Mutating a helical minibinder against desulfoferrodoxin

A tryptophan on a beta strand is the most distinctive residue of this site on desulfoferrodoxin from Eubacteriales. Around it lie valines, alanines and lysines, with an acidic loop farther along the surface. A minibinder of 91 residues meets the site with two helices.

Target sequence: MSRFLQCKECHGICLVLFGKEDAGCGTYEKLHANTSDGAVEKHLPVVKAWKNVVEVRVGENDHPMADDHFITWVYLETTRGGHLRVLKPGDEPAAVFSLSDEEKPLAVYEYCNLHGLWKKELDA

Starting binder sequence: GREFEDEVFDRAHRKLRRFLRRELRRAIRRGELNRQEARNLGVRMLRALFRVYEEVDYRGKSVEELVAEIMAILKRDFARELRELLRRKAQ

Predicted complex (target, then binder):
């Protein structure tokens, strides 16, 4: 399960690659997915997969991609690690990932600069 | 998964990727698109593959026929999207 922290001062976001479950060090706080008051239909990732190709849209209705309000990145967690796609204002609120033959998708995360971290679990 | 439908998707996806690589590189080289515009058009076309794949009528068609039909739709959509982007930039 991927763990994201945010710096209290600069608001930079980090992925914890190794360490204890509660790896906050005072300067960082843990981000909790799906806890914002943002619209679910614009923030909860929507995922389609065919063979090794995974389409992620944010969300059921496309999220704005304006300079002051946009999806900053999409992260696909897999059985072999993860795939990060960084997005900028004006980009499509979506990403398409290609996985290796043995690699299975597990979860999708996305971060909205105003409405925080959102997660969709992927089950068979 | 359906083995037949999976093969159709896999073939169309590989063909679309090759087509996009060629055409988007050409558009950048000609100064028609910047890198962000090319990336976004590529993403829109990949999203279109997922949609067209689900909408095409599979009845009585071979894998080859379906892939050709899907690619014809996607190539037509690509040309339209590119023309619209170029029209907006000329304003």
């Amino acid at each position: 399960m991927s763990r994201f922290l945010q710096c209290k001062e600069c608001h930079g976001i980090c992925l914890v690659l190794f360490g204890k479950e509660d790896a906050g060090c005072g300067t960082y706080e843990k981000l909790h997915a799906n806890t914002s008051d943002g619209a679910v239909e614009k923030h909860l990732p929507v995922v389609k997969a065919w063979k090794n190709v995974v389409e992620v849209r944010v969300g059921e209705n496309d999220h704005p991609m304006a300079d002051d309000h946009f999806i900053t990145w999409v992260y696909l967690e897999t059985t072999r690690g993860g795939h990060l796609r960084v997005l900028k204002p004006g980009d499509e609120p979506a990403a398409v990932f290609s996985l290796s033959d043995e690699e299975k998708p597990l979860a999708v995360y996305e971060y909205c600069n105003l409405h925080g971290l959102w997660k969709k679990e992927l089950d068979a | 998964g359906r083995e037949f439908e999976d093969e159709v998707f896999d073939r169309a996806h590989r063909k679309l990727r090759r087509f996009l690589r060629r055409e988007l590189r050409r558009a950048i080289r000609r100064g028609e698109l910047n890198r962000q515009e090319a990336r976004n058009l590529g993403v829109r076309m990949l999203r279109a593959l997922f949609r067209v794949y689900e909408e095409v009528d599979y009845r009585g068609k071979s894998v080859e026929e379906l892939v050709a039909e899907i690619m014809a739709i996607l190539k037509r959509d690509f040309a339209r999207e590119l023309r619209e982007l170029l029209r907006r930039k000329a304003q």

Structures and outcomes alike are computed rather than measured, with each effect drawn from a comparison of modelled interfaces. Every design is made from the best one so far, called the parent, and is judged against it.

Next to the parent, the Arg17Trp variant is predicted to bind the target worse. Arg17, on the binder's first helix, donates a hydrogen bond to the target's Ser98, whereas tryptophan finds no steady partner. The rigid ring probably cannot reach the hydroxyl as a flexible arginine can.

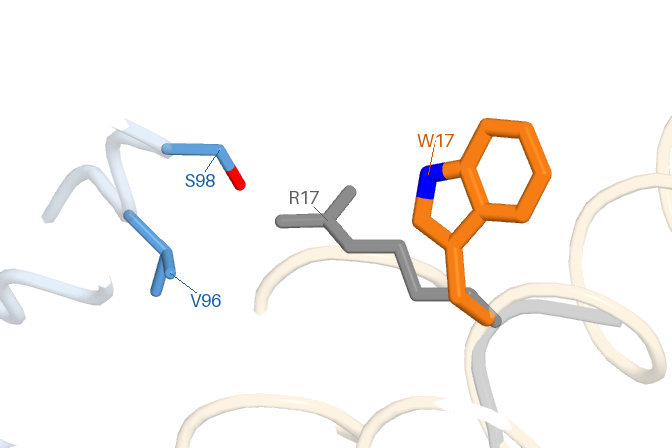
Arg17Trp near the target's Val96 and Ser98, with the old side chain gray, the new one orange and target residues blue. These views use one predicted model apiece and draw its polar contacts as dashes; the discussion ignores those that don't recur across predictions.

Against the target, Leu46Phe on the second helix makes for a worse binder in the model. Both side chains rest against the target's Val96, so the larger ring gains no new partner. The contacts alone do not explain the decline.

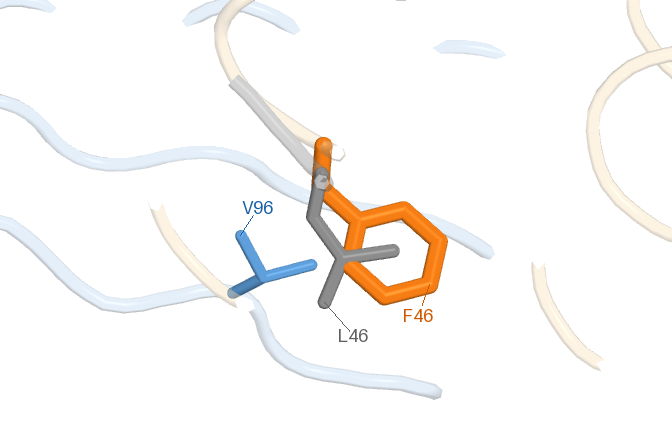
Leu46Phe beside the target's Val96.

The binder is changed by Phe9Tyr and Gln36Glu, and severe impairment is predicted, with no reliable placement on the target. In the parent, Phe9 lies against the target's Trp50 and Val53, while Gln36 hydrogen-bonds to its Asp91 and the backbone of Pro89. Tyrosine brings a hydroxyl to a nonpolar patch, and glutamate replaces a hydrogen-bond donor with a negative charge beside an aspartate. Either could be responsible.

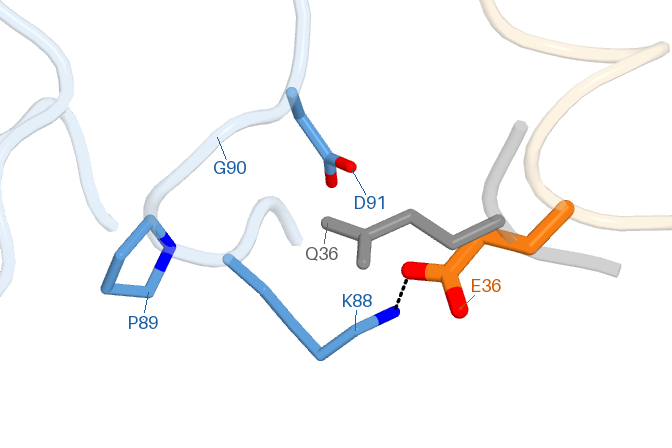
Gln36Glu beside the target's Lys88, Pro89, Gly90 and Asp91.

Compared with the parent, the Phe50Tyr variant is expected to bind far worse, and its position on the target becomes uncertain. The binder's Phe50 sits among the target's Lys48, Ala49, Val53 and Glu55. Since only a hydroxyl is added, this spot seems to have little tolerance for extra length or polarity.

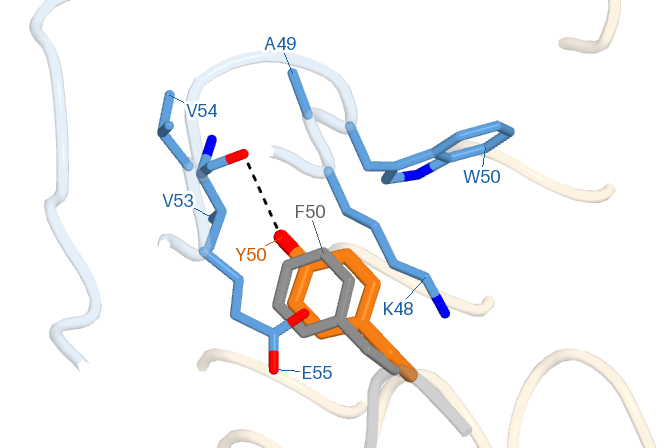
Phe50Tyr among the target's Lys48, Ala49, Trp50, Val53 and Glu55.

Tyr53Leu with Glu54Ile makes for an essentially unchanged binder in the prediction. Leucine takes over the tyrosine's contact with the target's Trp50, and isoleucine leans on the target's Lys48 where glutamate formed a salt bridge. The binder's His13 also loses touch with the target's Val53. Nonpolar contact with the lysine's carbon chain may compensate for the charge pair, but without a gain the parent stays.

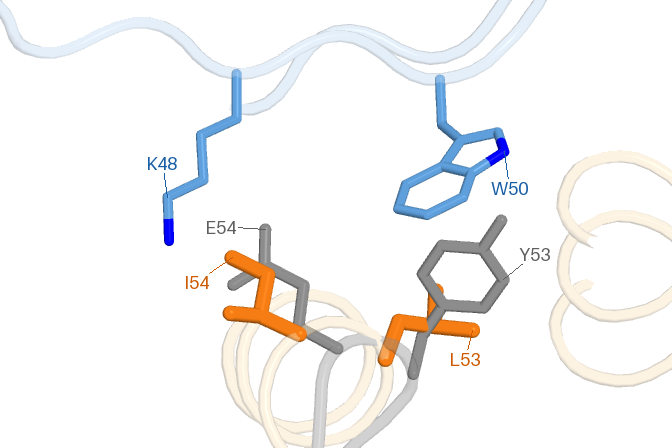
Tyr53Leu and Glu54Ile beside the target's Lys48 and Trp50.

With Leu46His and Arg47Leu, the computed result is no net effect on binding. Histidine keeps the contact with the target's Val96. The binder's Arg47 forms salt bridges with the target's Asp62 and Glu92 but lies close to its like-charged Arg57; leucine instead rests against Glu55 and Arg57. Relief from repulsion may balance the lost bridges. The binder's Arg39 also trades its bridge to the target's Asp91 for a backbone hydrogen bond at Ala94.

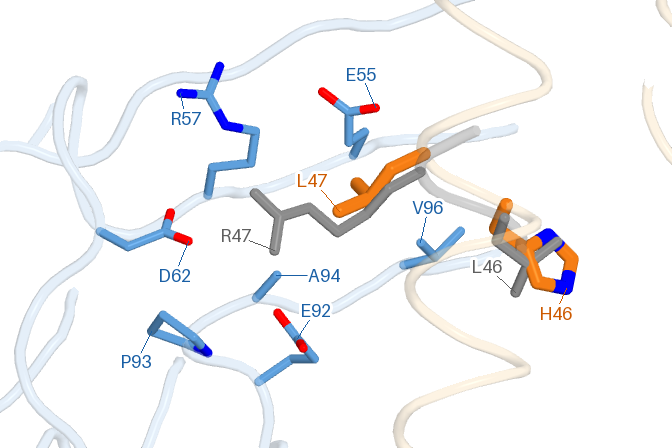
Arg47Leu and Leu46His near the target's Glu55, Arg57, Asp62, Glu92 and Val96.

The design carrying Asp10Asn, Val43Leu, Arg47Glu and Phe50Met is predicted to bind worse than the parent. Asn10 only grazes the target's Lys51, and Leu43 shifts from the target's Glu92 toward Ala95. Glu47 pairs with the target's Arg57 but approaches its Glu55, exchanging one repulsion for another. Met50 touches the target's Trp50 and Glu55 while giving up Lys48, Ala49 and Val53, and the binder's Glu54 loses its salt bridge. The cost cannot be assigned to one mutation.

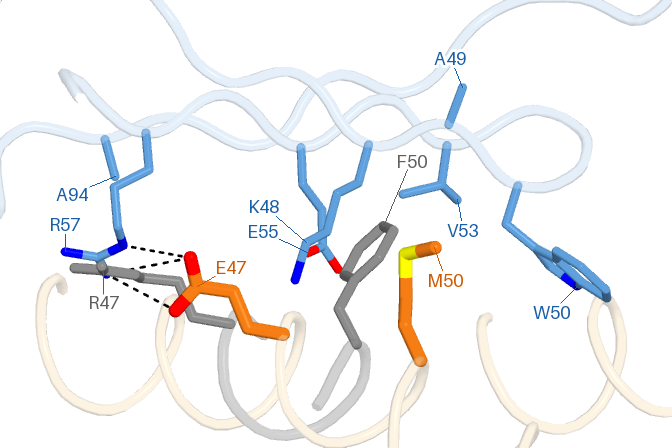
Arg47Glu and Phe50Met near the target's Lys48, Trp50, Val53, Glu55 and Arg57.

Together, Arg17Lys, Asn40His, Arg44Val and Arg47Gln make for a far worse predicted binder, which the model cannot place with confidence. In the parent, Asn40 hydrogen-bonds to the target backbone at Gly90 and Glu92, and Arg44 and Arg47 both pair with that glutamate. Disturbing so much of the hold on the acidic loop is a plausible cause, although the link from binder position 17 to the target's Ser98 may suffer too.

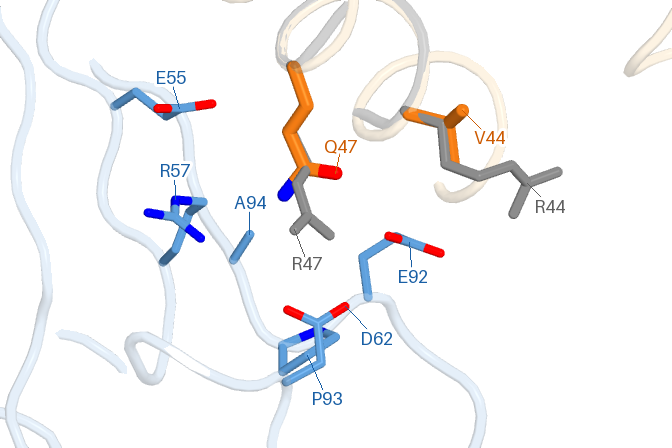
Arg47Gln and Arg44Val, laid onto the parent's pose, near the target's Arg57, Asp62 and Glu92.

When the binder is changed by Phe50Met alone, the model predicts severe impairment and offers no dependable arrangement of the complex. Flexible methionine is hydrophobic, but it probably cannot replace a flat ring spread between the target's Lys48, Val53 and Glu55. The same mutation costs less in the earlier combination, so its effect depends on the other residues present.

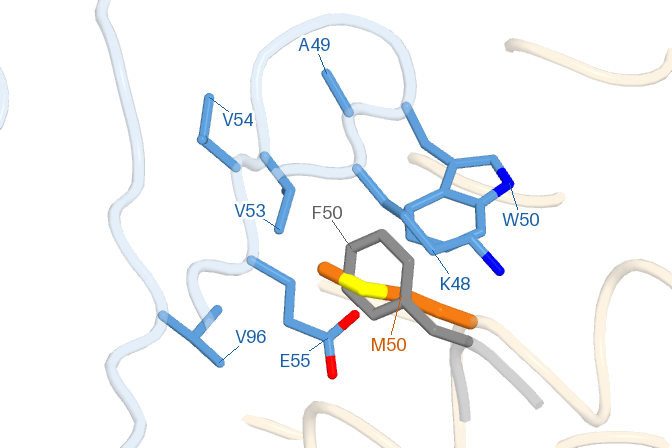
Phe50Met among the target's Lys48, Ala49, Trp50, Val53 and Glu55.

Next to the parent, the Phe9Met variant has weaker predicted binding. Methionine still reaches the target's Trp50 but no longer meets its Val53. The phenyl ring's value seems to lie in covering both at once.

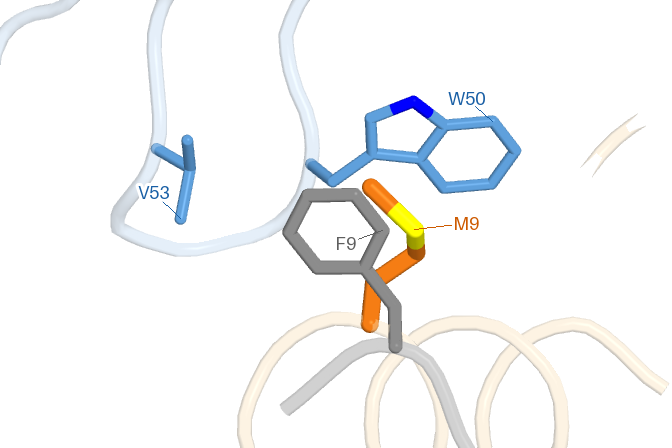
Phe9Met beside the target's Trp50 and Val53.

Asp6Glu, Arg39Lys, Leu46Ser and Phe50Gly make for a far worse binder in the model, with no trustworthy docking position. The first two preserve charge at positions facing the target's Lys51 and Asp91. The others remove the leucine beside the target's Val96 and the entire ring beside its Val53, and glycine also tends to destabilize helices. These losses are the likelier cause, though the design does not separate them.

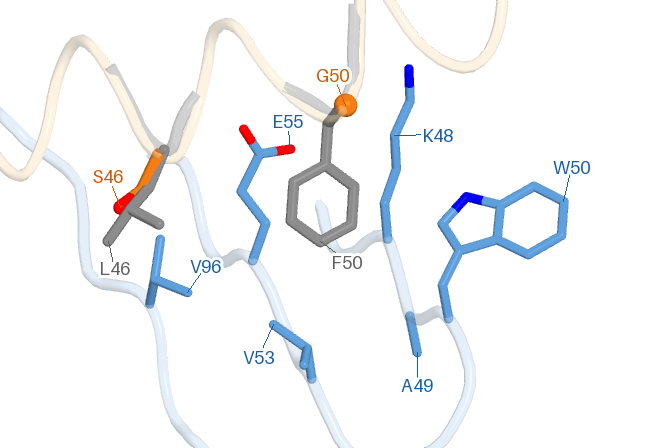
Phe50Gly and Leu46Ser, laid onto the parent's pose, near the target's Lys48, Val53, Glu55 and Val96.

The binder is changed by Asp6Glu and His13Phe, and enhanced binding is predicted. The longer Glu6 keeps contact with the target's Lys51 and also reaches its Trp50. Phe13 meets the target's Val53 as histidine did, but with a wholly nonpolar ring better suited to a valine. Either or both may contribute, and this design becomes the parent.

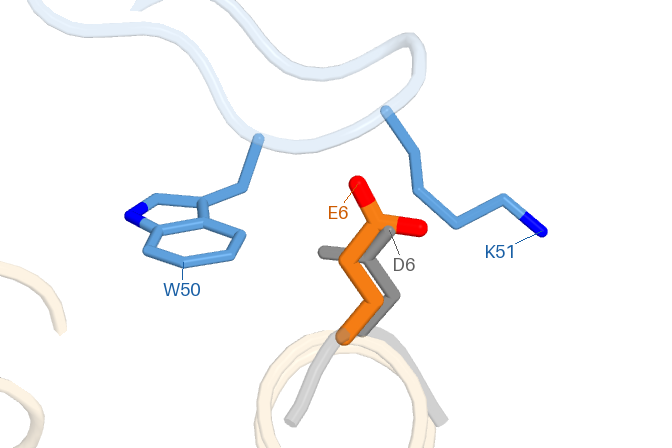
Asp6Glu beside the target's Trp50 and Lys51.

Next to this new parent, the Arg47Ser variant is expected to bind about equally well. Serine gives up the salt bridges to the target's Asp62 and Glu92 and hydrogen-bonds to its Glu55 and Arg57, while the binder's Glu54 loses its bridge to the target's Lys48. As with leucine, a neutral residue seems to serve about as well as an arginine that is both attracted and repelled. The mutation is not kept.

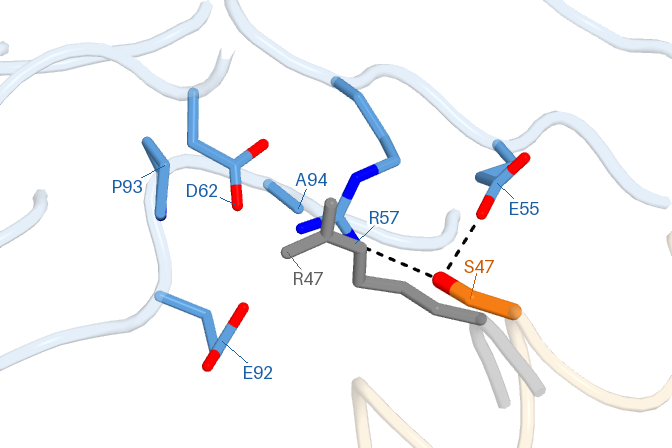
Arg47Ser near the target's Glu55, Arg57, Asp62 and Glu92.

Against the target, Phe13Tyr with Phe50Tyr makes for a far worse predicted binder. Tyr13 keeps its contact with the target's Val53 and adds a hydrogen bond to Ser98. Tyr50 hydrogen-bonds to the backbone of the target's Val53 but no longer nestles against that residue. Phe50Tyr is damaging by itself in the starting design, which makes it the main suspect. New hydrogen bonds need not repay the cost of taking hydroxyls out of water and disturbing a close fit.

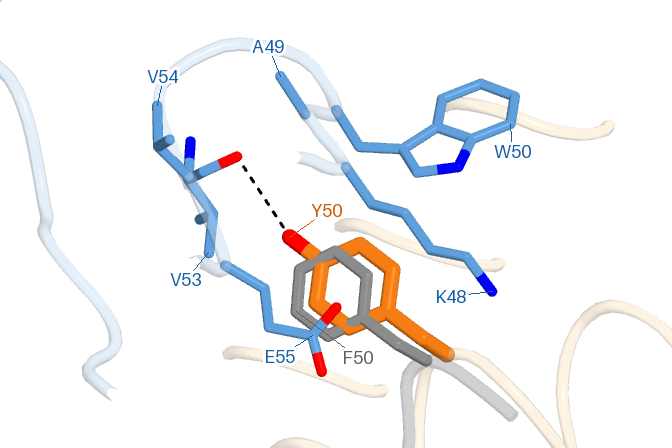
Phe50Tyr among the target's Lys48, Trp50, Val53 and Glu55.

After Tyr53His, the computed effect on binding is enhancement. Histidine lies against the target's Trp50 as tyrosine did, and the binder's Arg2 gains a hydrogen bond to the backbone of the target's Ala49. The smaller ring may let the helices settle more closely around the tryptophan, although smaller size brings no gain in the earlier design pairing Leu53 with Ile54. His53 is carried forward.

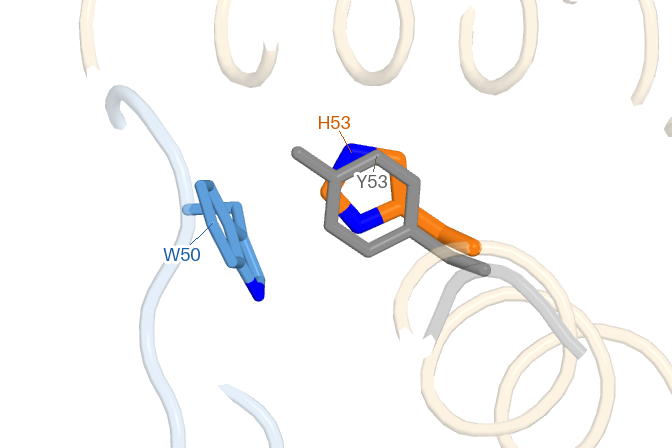
Tyr53His beside the target's Trp50.

Compared with the parent, the design with Asp10Met, Arg14His, Arg47Met and Glu54Asp is predicted to bind better. Where aspartate only brushed the target's Lys51, Met10 rests against both Lys51 and Val53. Met47 lies across the target's Glu55, Arg57 and Ala94 without a repelling charge. Asp54 preserves the salt bridge to the target's Lys48 but drops a hydrogen bond to its Trp50, and binder position 14 has no steady contact before or after. Added nonpolar contact is a reasonable explanation, though no mutation is isolated. All four enter the new parent.

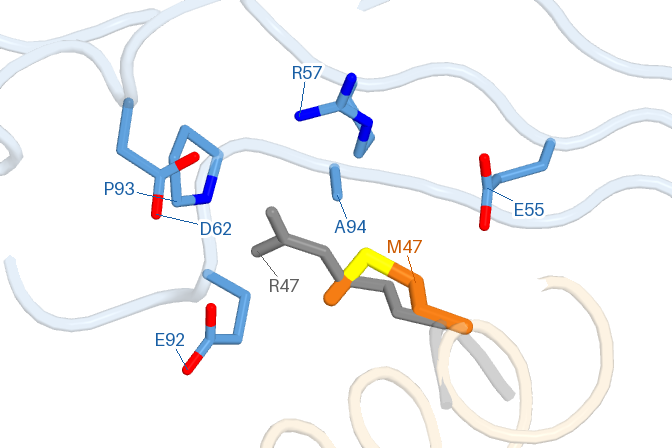
Arg47Met near the target's Glu55, Arg57, Asp62, Glu92 and Ala94.

Phe9Arg with Gln36Leu makes for a far worse binder in the prediction, and the binding geometry is left in doubt. Arginine puts a charge where the ring covered the target's Trp50 and Val53. Leucine cannot make the glutamine's hydrogen bonds to the target's Pro89 backbone and Asp91. Both changes look poorly matched, and their shares are unknown.

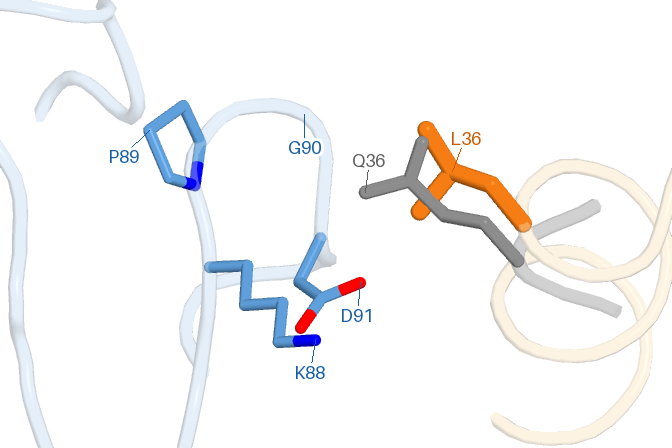
Gln36Leu beside the target's Lys88, Pro89, Gly90 and Asp91.

The binder is changed by Arg2Tyr, with no net effect expected on binding. Tyrosine keeps the contact with the target's Trp50 but loses the backbone hydrogen bond to its Ala49, while the binder's Glu6 regains contact with the target's Lys51. The hydrogen bond therefore seems replaceable. The parent retains Arg2.

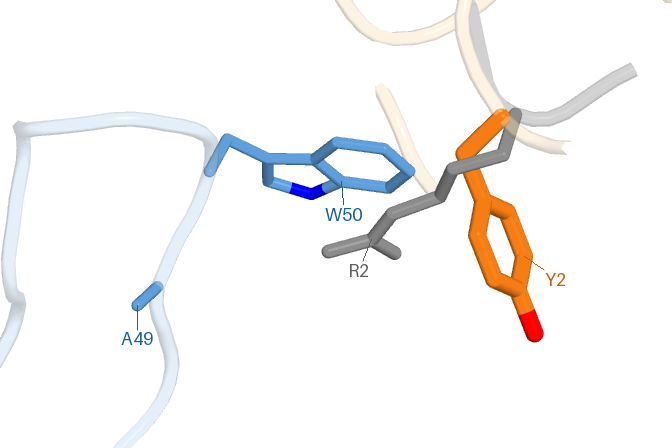
Arg2Tyr beside the target's Ala49 and Trp50.

Next to the parent, the Phe9Trp variant is predicted to bind far worse. Tryptophan touches the target's Trp50, Lys51 and Val53 and hydrogen-bonds to the Trp50 backbone, but the binder's Met10 loses its contact with that valine. The bulkier ring may crowd its neighbor, though the contacts account poorly for so large a decline.

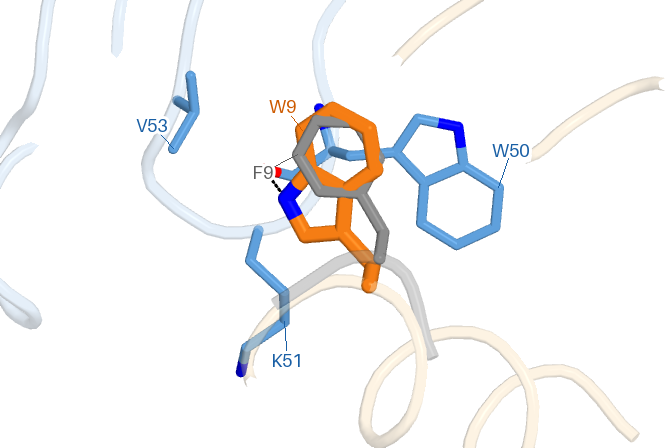
Phe9Trp beside the target's Trp50, Lys51 and Val53.

The best design overall carries Asp6Glu, Asp10Met, His13Phe, Arg14His, Arg47Met, Tyr53His and Glu54Asp. It is predicted to bind far better than the starting design, and its interface is modelled with confidence.

Final binder sequence: GREFEEEVFMRAFHKLRRFLRRELRRAIRRGELNRQEARNLGVRMLMALFRVHDEVDYRGKSVEELVAEIMAILKRDFARELRELLRRKAQ

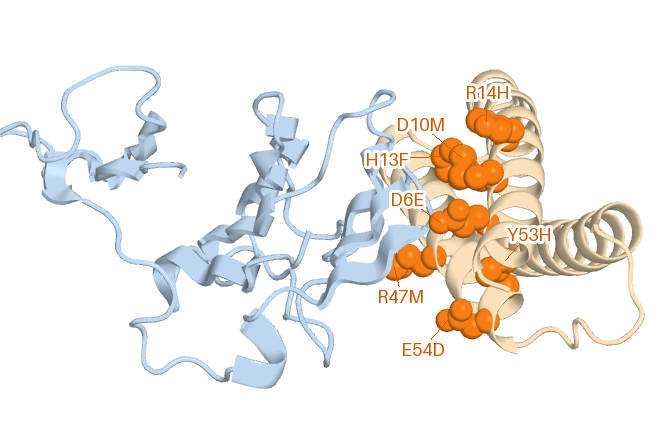
The final complex, with the target pale blue, the binder pale orange and side chains that differ from the start as orange spheres.

The predictions favor a binder that covers the target's Trp50 and Val53 with closely fitted, largely nonpolar side chains. Phenylalanines at binder positions 9 and 50 appear to carry this patch, since every design replacing either fares worse. Methionine at either position, tryptophan at 9 and tyrosine at 50 are each unfavorable alone. Around them, the binder is best served by histidine at 53 and, on the evidence of combined mutations, glutamate at 6, methionine at 10 and phenylalanine at 13.

Along the second helix, the predictions favor leucine over phenylalanine at 46, against the target's Val96. Position 47, facing the target's Glu55 and Arg57, accepts neutral side chains, with methionine in the best design. An acid at 54 pairs with the target's Lys48, though it appears dispensable. The target's loop from Pro89 to Glu92 is met by hydrogen-bond donors and a positive charge from the binder's Gln36, Asn40 and Arg44, which are best preserved, although they are only ever changed alongside other residues. Above all, the predictions argue against adding bulk or polarity to the two central phenyl rings, even when doing so offers a new hydrogen bond.